Engineer: How does a binder grip a surface with so few large side chains? This site, on a nuclear transport factor 2 family protein from Actinomycetota, is a helical face rich in alanine and glycine, with some bulkier hydrophobic residues and scattered polar and charged groups around it.

The target sequence is: MTTTINLEATVDTWLQAYGETDAAARTALIEQVWAPEGVLVDPPFTGTGHAEIAALAGAAQGQFPGHTFRRTSELDAHHDLARYTWELVGPDGTVAVAGTDVVLVGGDGKLQYVAGFFGEPAARAA

The starting design, a 94-residue minibinder, is: SEKEALKEYYEIIKEVYEKYIEKGEKVDKEEVKKLLEKAHEDQLERVKDDPRLTHLVKFIYNVFMETIKLSKGEDTLSEDDIKFMKRVMDDIFN

Predicted complex (target, then binder):
């Protein structure tokens, strides 16, 4: 089992890639932490493999210039799964978006699957 | 609707896919960029009063531009890039 410290570094490196303005540097971070066949699901889009994931990350960076993601919770991990919350923070400290990621980690410590959820689930109707 | 907001992107990508996958023709990067830039301008004007659709039009434009920028082909789009752009539109339209 990958230690929590190693997985925290992996997740934080992935979140760093969103804030990386240089396309080559962003791709390098993605290649460092993502399995070559890994799947990113950010509704309504999916990306498979480093190139598609890099294109989706670059698009998010372009949509939110000067913003960075930060992890706002400890990892809640069991088996090969983890979840954590995050915020997308602008250069003035304003939180533009918050959400939750659920991740699946391979035996090599790399991300196999990341699913993002924005905001909080709606309360159950009475 | 999302489909109405994005219809020019869909038509462009459909033609790109047909040209390469169905006809075996090379697809020029700069030609596709120009088509997408024009579509982007037209679609933004159409949705200017809807922030959610404006965000969607911009995000998809950024996906296409990043895909073209990262494409391995020197002057033409790769098969993998064309398939990815097609899938982006199909996820919305189908």
């Amino acid at each position: 089992m990958t230690t929590t410290i190693n997985l925290e570094a992996t997740v934080d490196t992935w979140l760093q890639a969103y804030g990386e303005t240089d396309a080559a540097a962003r791709t390098a971070l993605i290649e460092q932490v993502w399995a070559p066949e890994g799947v990113l699901v950010d509704p309504p889009f999916t990306g498979t493999g480093h190139a598609e994931i890099a294109a989706l990350a670059g698009a998010a960076q372009g949509q939110f210039p000067g913003h960075t993601f930060r992890r706002t919770s400890e990892l809640d991990a069991h088996h090969d799964l983890a979840r954590y919350t995050w915020e997308l923070v602008g250069p003035d400290g304003t939180v533009a978006v918050a959400g939750t990621d659920v991740v699946l980690v391979g035996g090599d410590g790399k991300l196999q699957y990341v699913a993002g959820f924005f905001g909080e689930p709606a309360a159950r109707a009475a | 609707s999302e489909k109405e907001a994005l219809k020019e992107y869909y038509e462009i990508i459909k033609e790109v896919y047909e040209k390469y996958i169905e006809k075996g023709e090379k697809v020029d990067k700069e030609e596709v960029k120009k088509l997408l830039e024009k579509a982007h301008e037209d679609q933004l004007e159409r949705v200017k009063d809807d922030p959610r659709l404006t965000h969607l039009v911009k995000f998809i434009y950024n996906v296409f531009m990043e895909t073209i920028k990262l494409s391995k082909g020197e002057d033409t789009l790769s098969e993998d890039d064309i398939k990815f752009m097609k899938r982006v539109m199909d996820d919305i339209f189908n």

Analyst: The binder has to fit that shallow relief while finding partners for any polar groups it takes out of water. Every structure and every effect on binding discussed here is a computed prediction, with nothing measured.

Engineer: Each round changes the binder, building on the best design so far. Is the first, D50N+I60L+N62Y+L70N, predicted to be deleterious to binding?

Analyst: Yes, strongly. On binder helix 3, Y62 lies against target A59, G62 and Q63 but lacks the hydrogen bond N62 makes to Q63. N70 gives up the leucine's contact with target A54 and A55. Position 60 still meets target F45, and loop position 50 stays off the interface. Either loss could matter, but the four substitutions can't be separated.

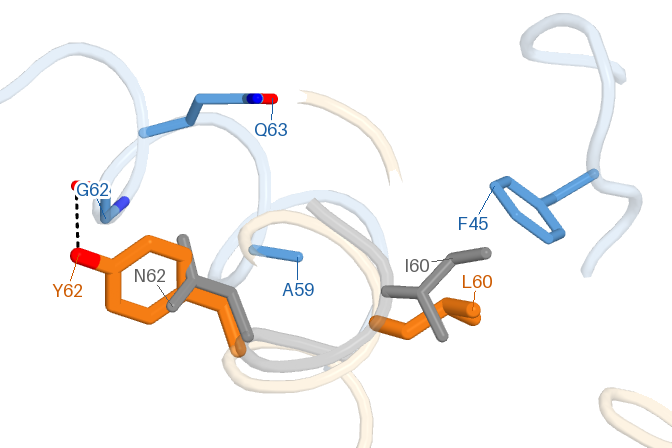
N62Y and I60L beside target F45, A59, G62 and Q63, with old side chains in gray, new ones in orange and target residues in blue. In every panel, a dashed line is a polar contact in that particular model; the text follows the consensus of the predictions, so the two can differ.

Engineer: In predicted binding, is D91E an improvement or a regression?

Analyst: An improvement, and it is carried forward. On binder helix 4, D91 only grazes target P44 and T46, whereas E91 hydrogen-bonds to T46. The extra methylene probably brings the same carboxylate within reach of a partner.

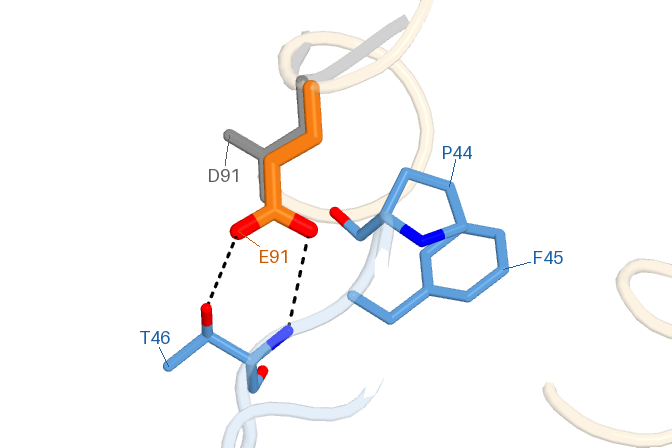
D91E beside target P44, F45 and T46.

Engineer: Would H55F be worth keeping for binding purposes?

Analyst: Yes, predicted binding improves, so it joins D91E in the best design so far. On helix 3, binder H55 rests against target Q63 and F64 and hydrogen-bonds to Q63. Phenylalanine keeps both packing partners without that side-chain bond, which suggests that a nonpolar ring is worth more here.

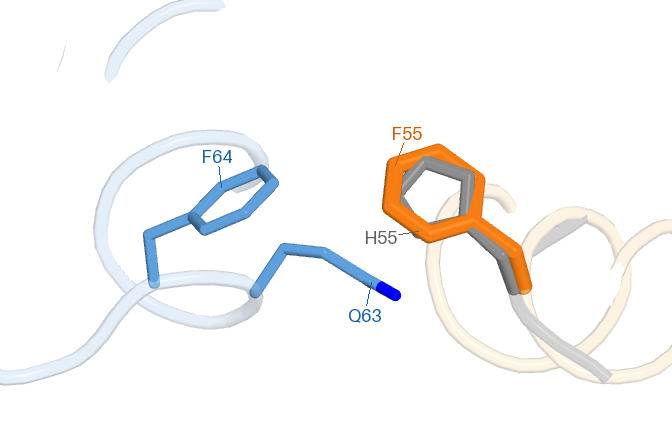
H55F beside target Q63 and F64.

Engineer: Does F59Y+E66K+E91R+I92L give better predicted affinity than that design?

Analyst: No, much poorer, and the binder can't be placed reliably. Beforehand, binder F59 nestles among target F45, A59, A60 and Q63, and binder E66 forms a salt bridge with target R26. Binder I92 meets target F45, while E91 now only brushes target residues 44 to 46. A lysine facing R26 could be repelled, though this round doesn't isolate that.

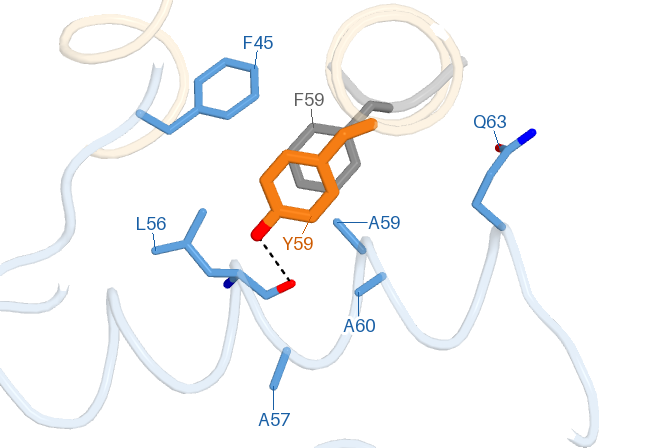
F59Y among target F45, L56, A59, A60 and Q63.

Engineer: Is K58A+F59V+V63I+R87V deleterious to binding?

Analyst: Yes, severely so in the prediction. Binder V87 loses the arginine's salt bridge to target E52 and its hydrogen bond to the target T46 backbone. V59 no longer reaches target A59 or A60. Binder I63 picks up target F45 as binder I92 loses it, and position 58 remains marginal. The lost polar contacts and reduced packing may both contribute.

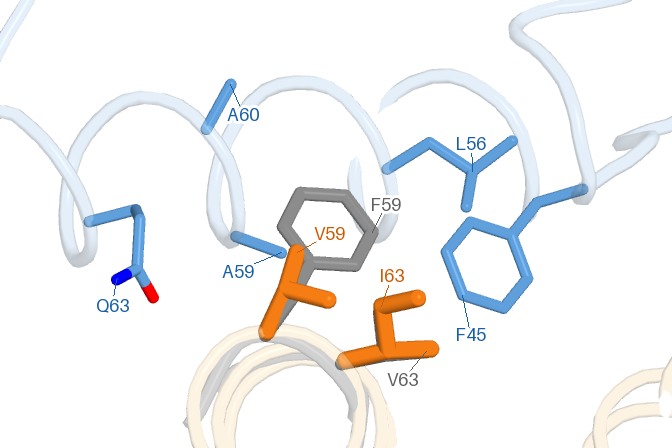
F59V and V63I with target F45, L56, A59, A60 and Q63.

Engineer: Is F59L alone an improvement or a regression?

Analyst: Neither; predicted binding is on par, and it isn't adopted. Leucine keeps target F45 and Q63, including the backbone hydrogen bond to Q63, but lets go of target A59 and A60. Binder V63 gains contact with target F45 while binder I92 loses it. Position 59 apparently doesn't require a ring.

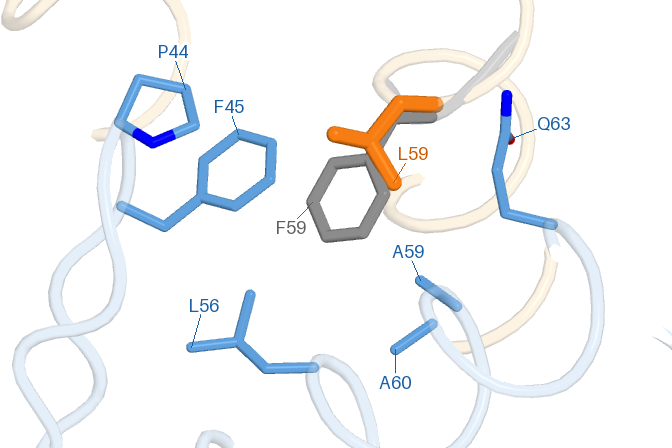
F59L with target P44, F45, L56, A59, A60 and Q63.

Engineer: If F55M+L56Y+N62D+L70M were adopted, would it be worth keeping?

Analyst: No, predicted binding declines sharply. Binder D62 loses the asparagine's hydrogen bonds to target Q63 and the A59 backbone, plausibly because aspartate has no side-chain donor. Binder M55 keeps only target F64, and binder F59 loses its backbone bond to Q63. M70 leaves target A54 and A55 to skim T27, while binder position 56 trades a faint contact with target F45 for one with P44. The blame can't be assigned to any one substitution.

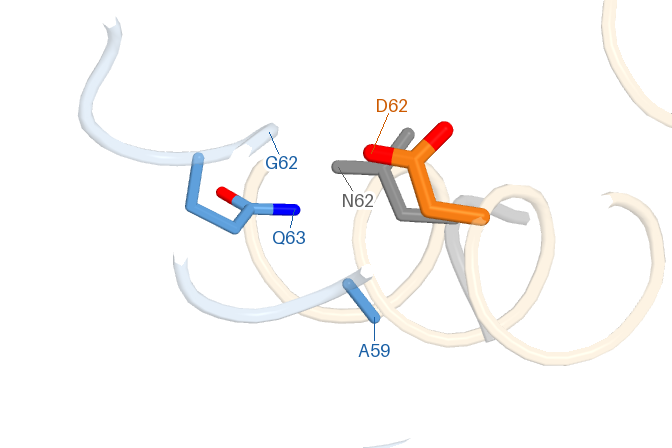
N62D beside target A59, G62 and Q63.

Engineer: Does F84I give better affinity than the best design so far?

Analyst: No, far poorer predicted affinity. On helix 4, binder F84 covers target E52 and L56, whereas isoleucine meets target A51 and E52. Helix 3 is affected too: binder V63 loses target L56, and binder L70 loses target A55. The ring seems to help seat both helices in a way that a shorter, branched side chain doesn't.

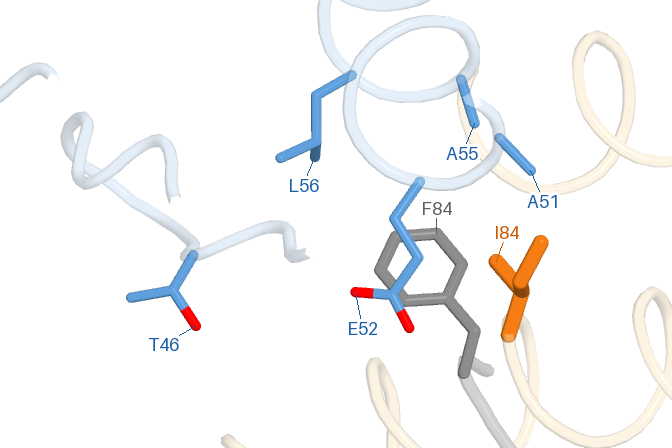
F84I with target T46, A51, E52, A55 and L56.

Engineer: Is K69F+F84L+R87E+E91L deleterious to binding?

Analyst: Yes, the predicted loss is large, and no dependable bound arrangement emerges. The set removes binder K69's positive charge from near target R26, but also the F84 ring and E91's carboxylate. It further turns binder R87, the salt-bridge partner of target E52, into an acid. Repulsion there is one plausible cause among several.

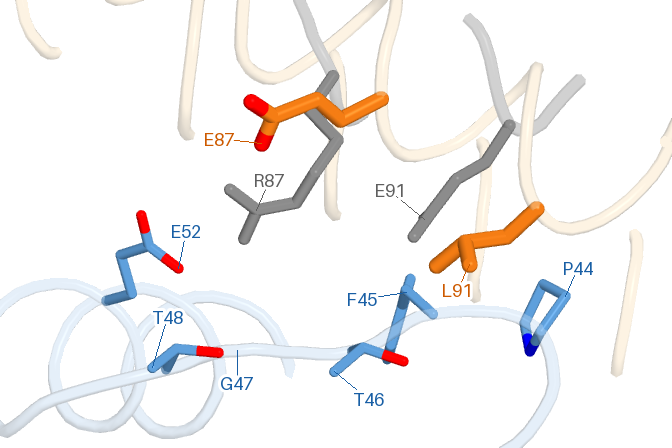
E91L and R87E with target P44, F45, T46, G47, T48 and E52.

Engineer: Is L56P+V63F+E91A+I92R an improvement or a regression?

Analyst: A major regression in predicted binding, with the binder's placement left uncertain. Beforehand, binder V63 fits against target L56 and A59, binder I92 rests on target F45, and binder L56 and E91 make only glancing contacts. Proline could disrupt helix 3, phenylalanine could crowd the valine's space, and arginine brings charge to a hydrophobic contact. These remain guesses.

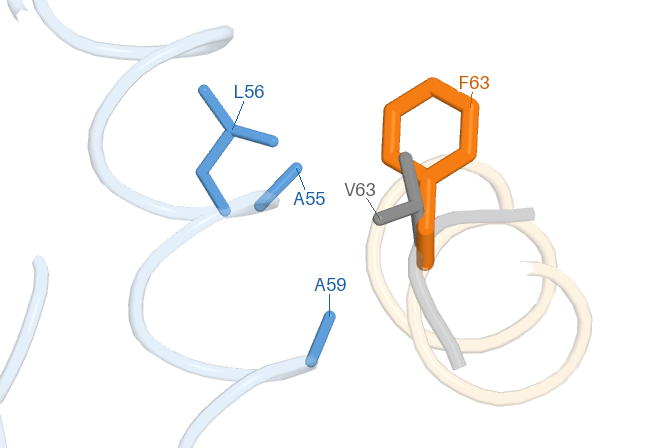
V63F beside target A55, L56 and A59.

Engineer: Would E66Q be worth keeping?

Analyst: No, predicted binding falls steeply. Glutamine keeps the packing against target A55 and G58, but the salt bridge to target R26 becomes an ordinary hydrogen bond. Since the two side chains are almost the same shape, the negative charge is probably what counts.

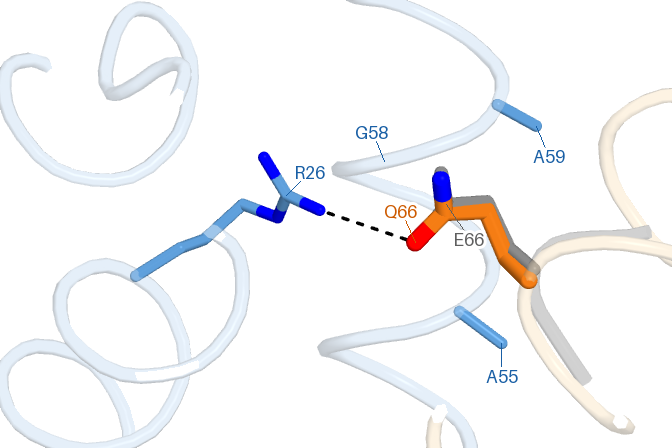
E66Q with target R26, A55, G58 and A59.

Engineer: Does E66H give better affinity?

Analyst: No, predicted affinity is much poorer, and the complex is too uncertain to read new contacts from. Like glutamine, histidine can form hydrogen bonds but offers target R26 no negative charge, which fits the same explanation.

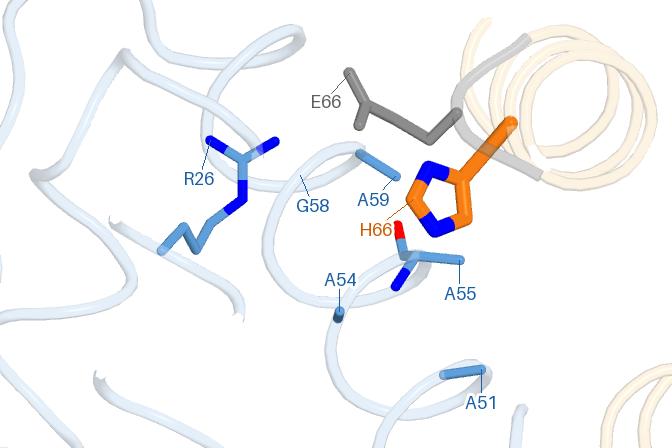
E66H, laid onto the earlier design's pose, with target R26, A51, A54, A55, G58 and A59.

Engineer: Is F55Q deleterious to binding?

Analyst: Yes, it is predicted to be deleterious. Binder Q55 makes side-chain and backbone hydrogen bonds to target Q63, but loses the ring's packing against target Q63 and F64. As the comparison with histidine suggests, nonpolar contact appears to outweigh hydrogen bonding at this position.

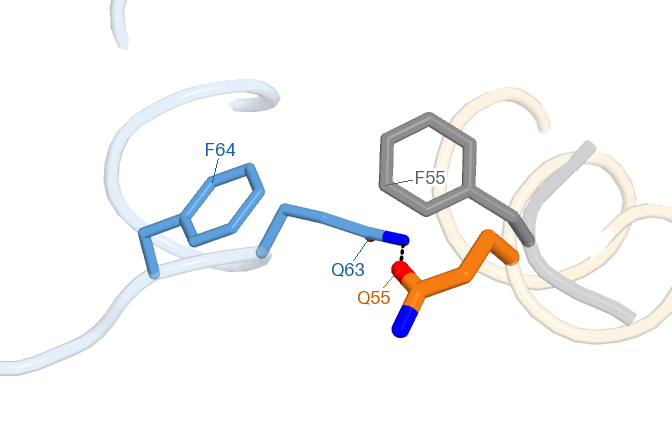
F55Q beside target Q63 and F64.

Engineer: Is L70Y an improvement or a regression?

Analyst: A regression in predicted binding. Binder L70 covers target A54 and A55, whereas tyrosine contacts target A23 instead. Asparagine and methionine also lose that alanine pair in their combined rounds, so leucine's shape may particularly suit those two methyl groups.

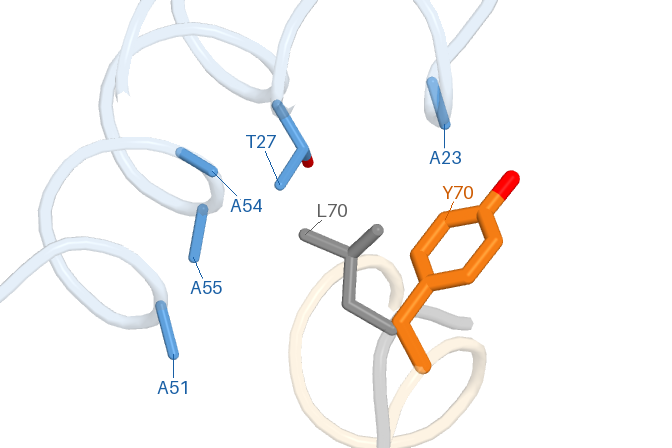
L70Y with target A23, T27, A51, A54 and A55.

Engineer: If N62V were adopted, would it be worth keeping?

Analyst: No, predicted binding drops a long way, with no trustworthy docking. Binder N62 lies on target A59 and hydrogen-bonds to its backbone and to target Q63. Valine's side chain can make neither bond. Tyrosine and aspartate lose them too, so the small amide is probably what suits this spot.

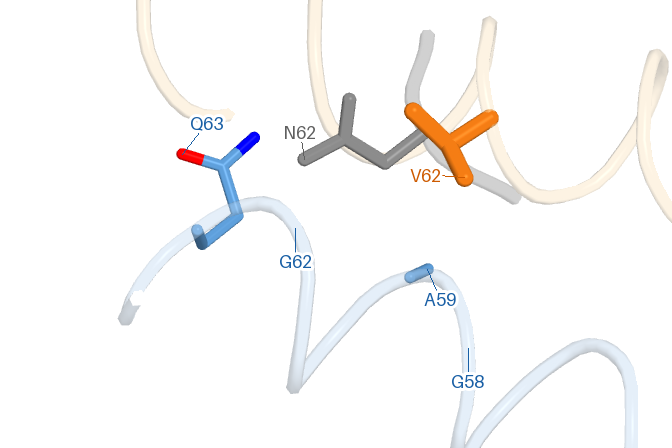
N62V with target G58, A59, G62 and Q63.

Engineer: Does F84N give better affinity than the best design so far?

Analyst: No, far poorer predicted affinity, and its contacts can't be assigned with confidence. A small polar side chain is unlikely to replace the ring's coverage of target E52 and L56. Together with F84I, this points to a need for a broad hydrophobic surface.

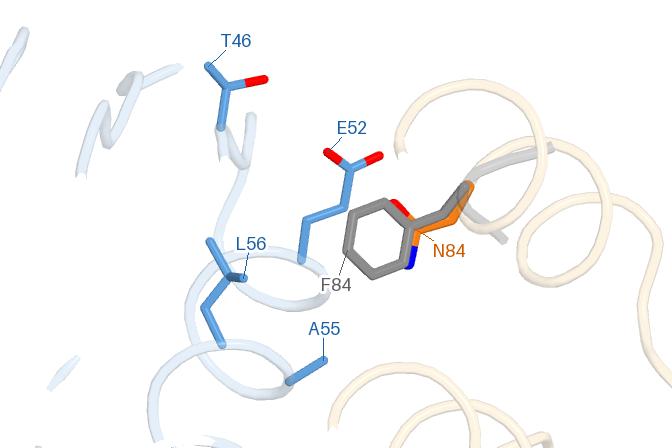
F84N with target T46, E52, A55 and L56.

Engineer: Is K58E deleterious to binding?

Analyst: No, it is predicted to be neutral, and K58 stays. Either side chain on helix 3 only grazes target Q63. Reversing the charge probably matters little because neither has a charged partner on the target.

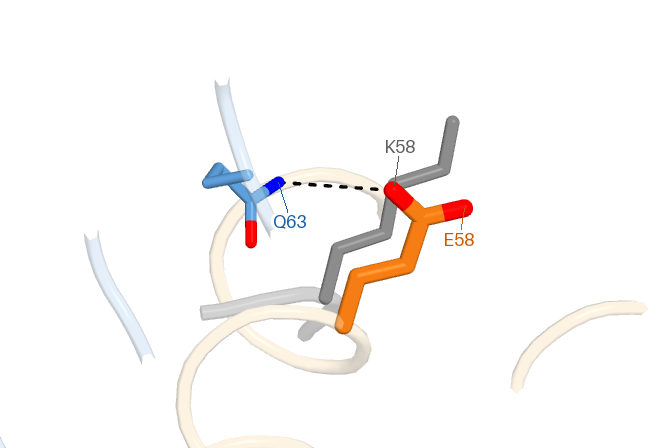
K58E beside target Q63.

Engineer: Is L6F+E31K+F59L+F93L an improvement or a regression?

Analyst: An improvement in predicted binding, and all four are kept. Binder L59 gives up target A60 but holds target F45, A59 and Q63, backbone hydrogen bond included. New packing appears between binder V63 and target F45, binder E91 and target T46, and binder I92 and target P44. Binder positions 6, 31 and 93, on helices 1, 2 and 4, have no consistent target contact before or after. F59L alone is neutral, so the others may act through the binder's fold, but the contacts don't reveal which matters.

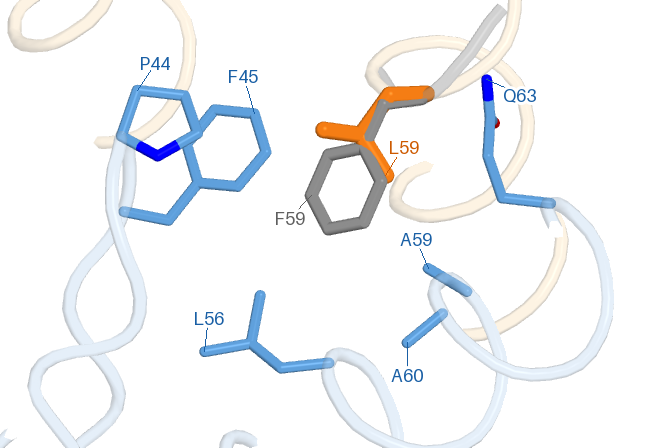
F59L with target P44, F45, L56, A59, A60 and Q63.

Engineer: Which design is best overall?

Analyst: The one carrying L6F+E31K+H55F+F59L+D91E+F93L. It is predicted to bind far better than the starting design, and its interface is modelled with confidence.

Its sequence is: SEKEAFKEYYEIIKEVYEKYIEKGEKVDKEKVKKLLEKAHEDQLERVKDDPRLTFLVKLIYNVFMETIKLSKGEDTLSEDDIKFMKRVMDEILN

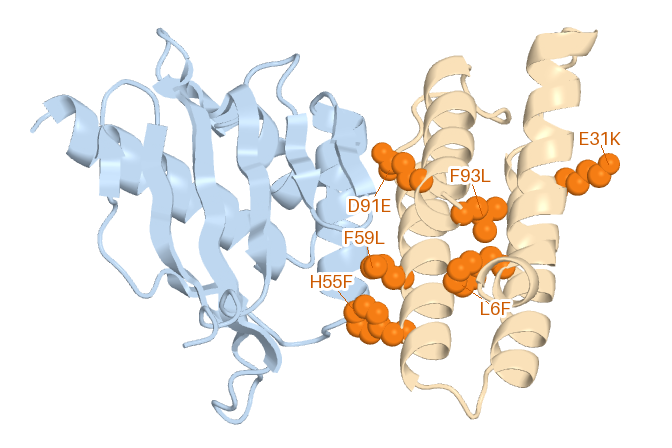
The whole final complex, with the target in pale blue, the binder in pale orange and side chains that differ from the start as orange spheres.

Engineer: So what does this target want from a binder?

Analyst: The predictions favor two helices that lay well-fitted hydrophobic side chains over the site, with a few precisely placed polar groups. The strongest single-substitution evidence supports binder glutamate 66 opposite target R26, asparagine 62 bonding to target Q63, and phenylalanine 84 over target E52 and L56. They also favor phenylalanine 55 against target Q63 and F64, leucine 70 on target A54 and A55, and glutamate 91 reaching target T46.

Binder position 59 accepts leucine or phenylalanine, and 58 tolerates either charge. Binder I60, V63, V88 and I92 form an aliphatic patch around target P44 and F45, and binder R87 pairs with target E52, though none of these five is changed on its own.

The predictions argue against removing the charge at binder position 66, replacing the amide at 62, shrinking the ring at 84, putting tyrosine at 70, or trading packing for hydrogen bonds at 55. Placing like charges opposite target R26 or E52 also looks risky, although that evidence comes only from combined substitutions, and the best design still tolerates binder K69 near R26.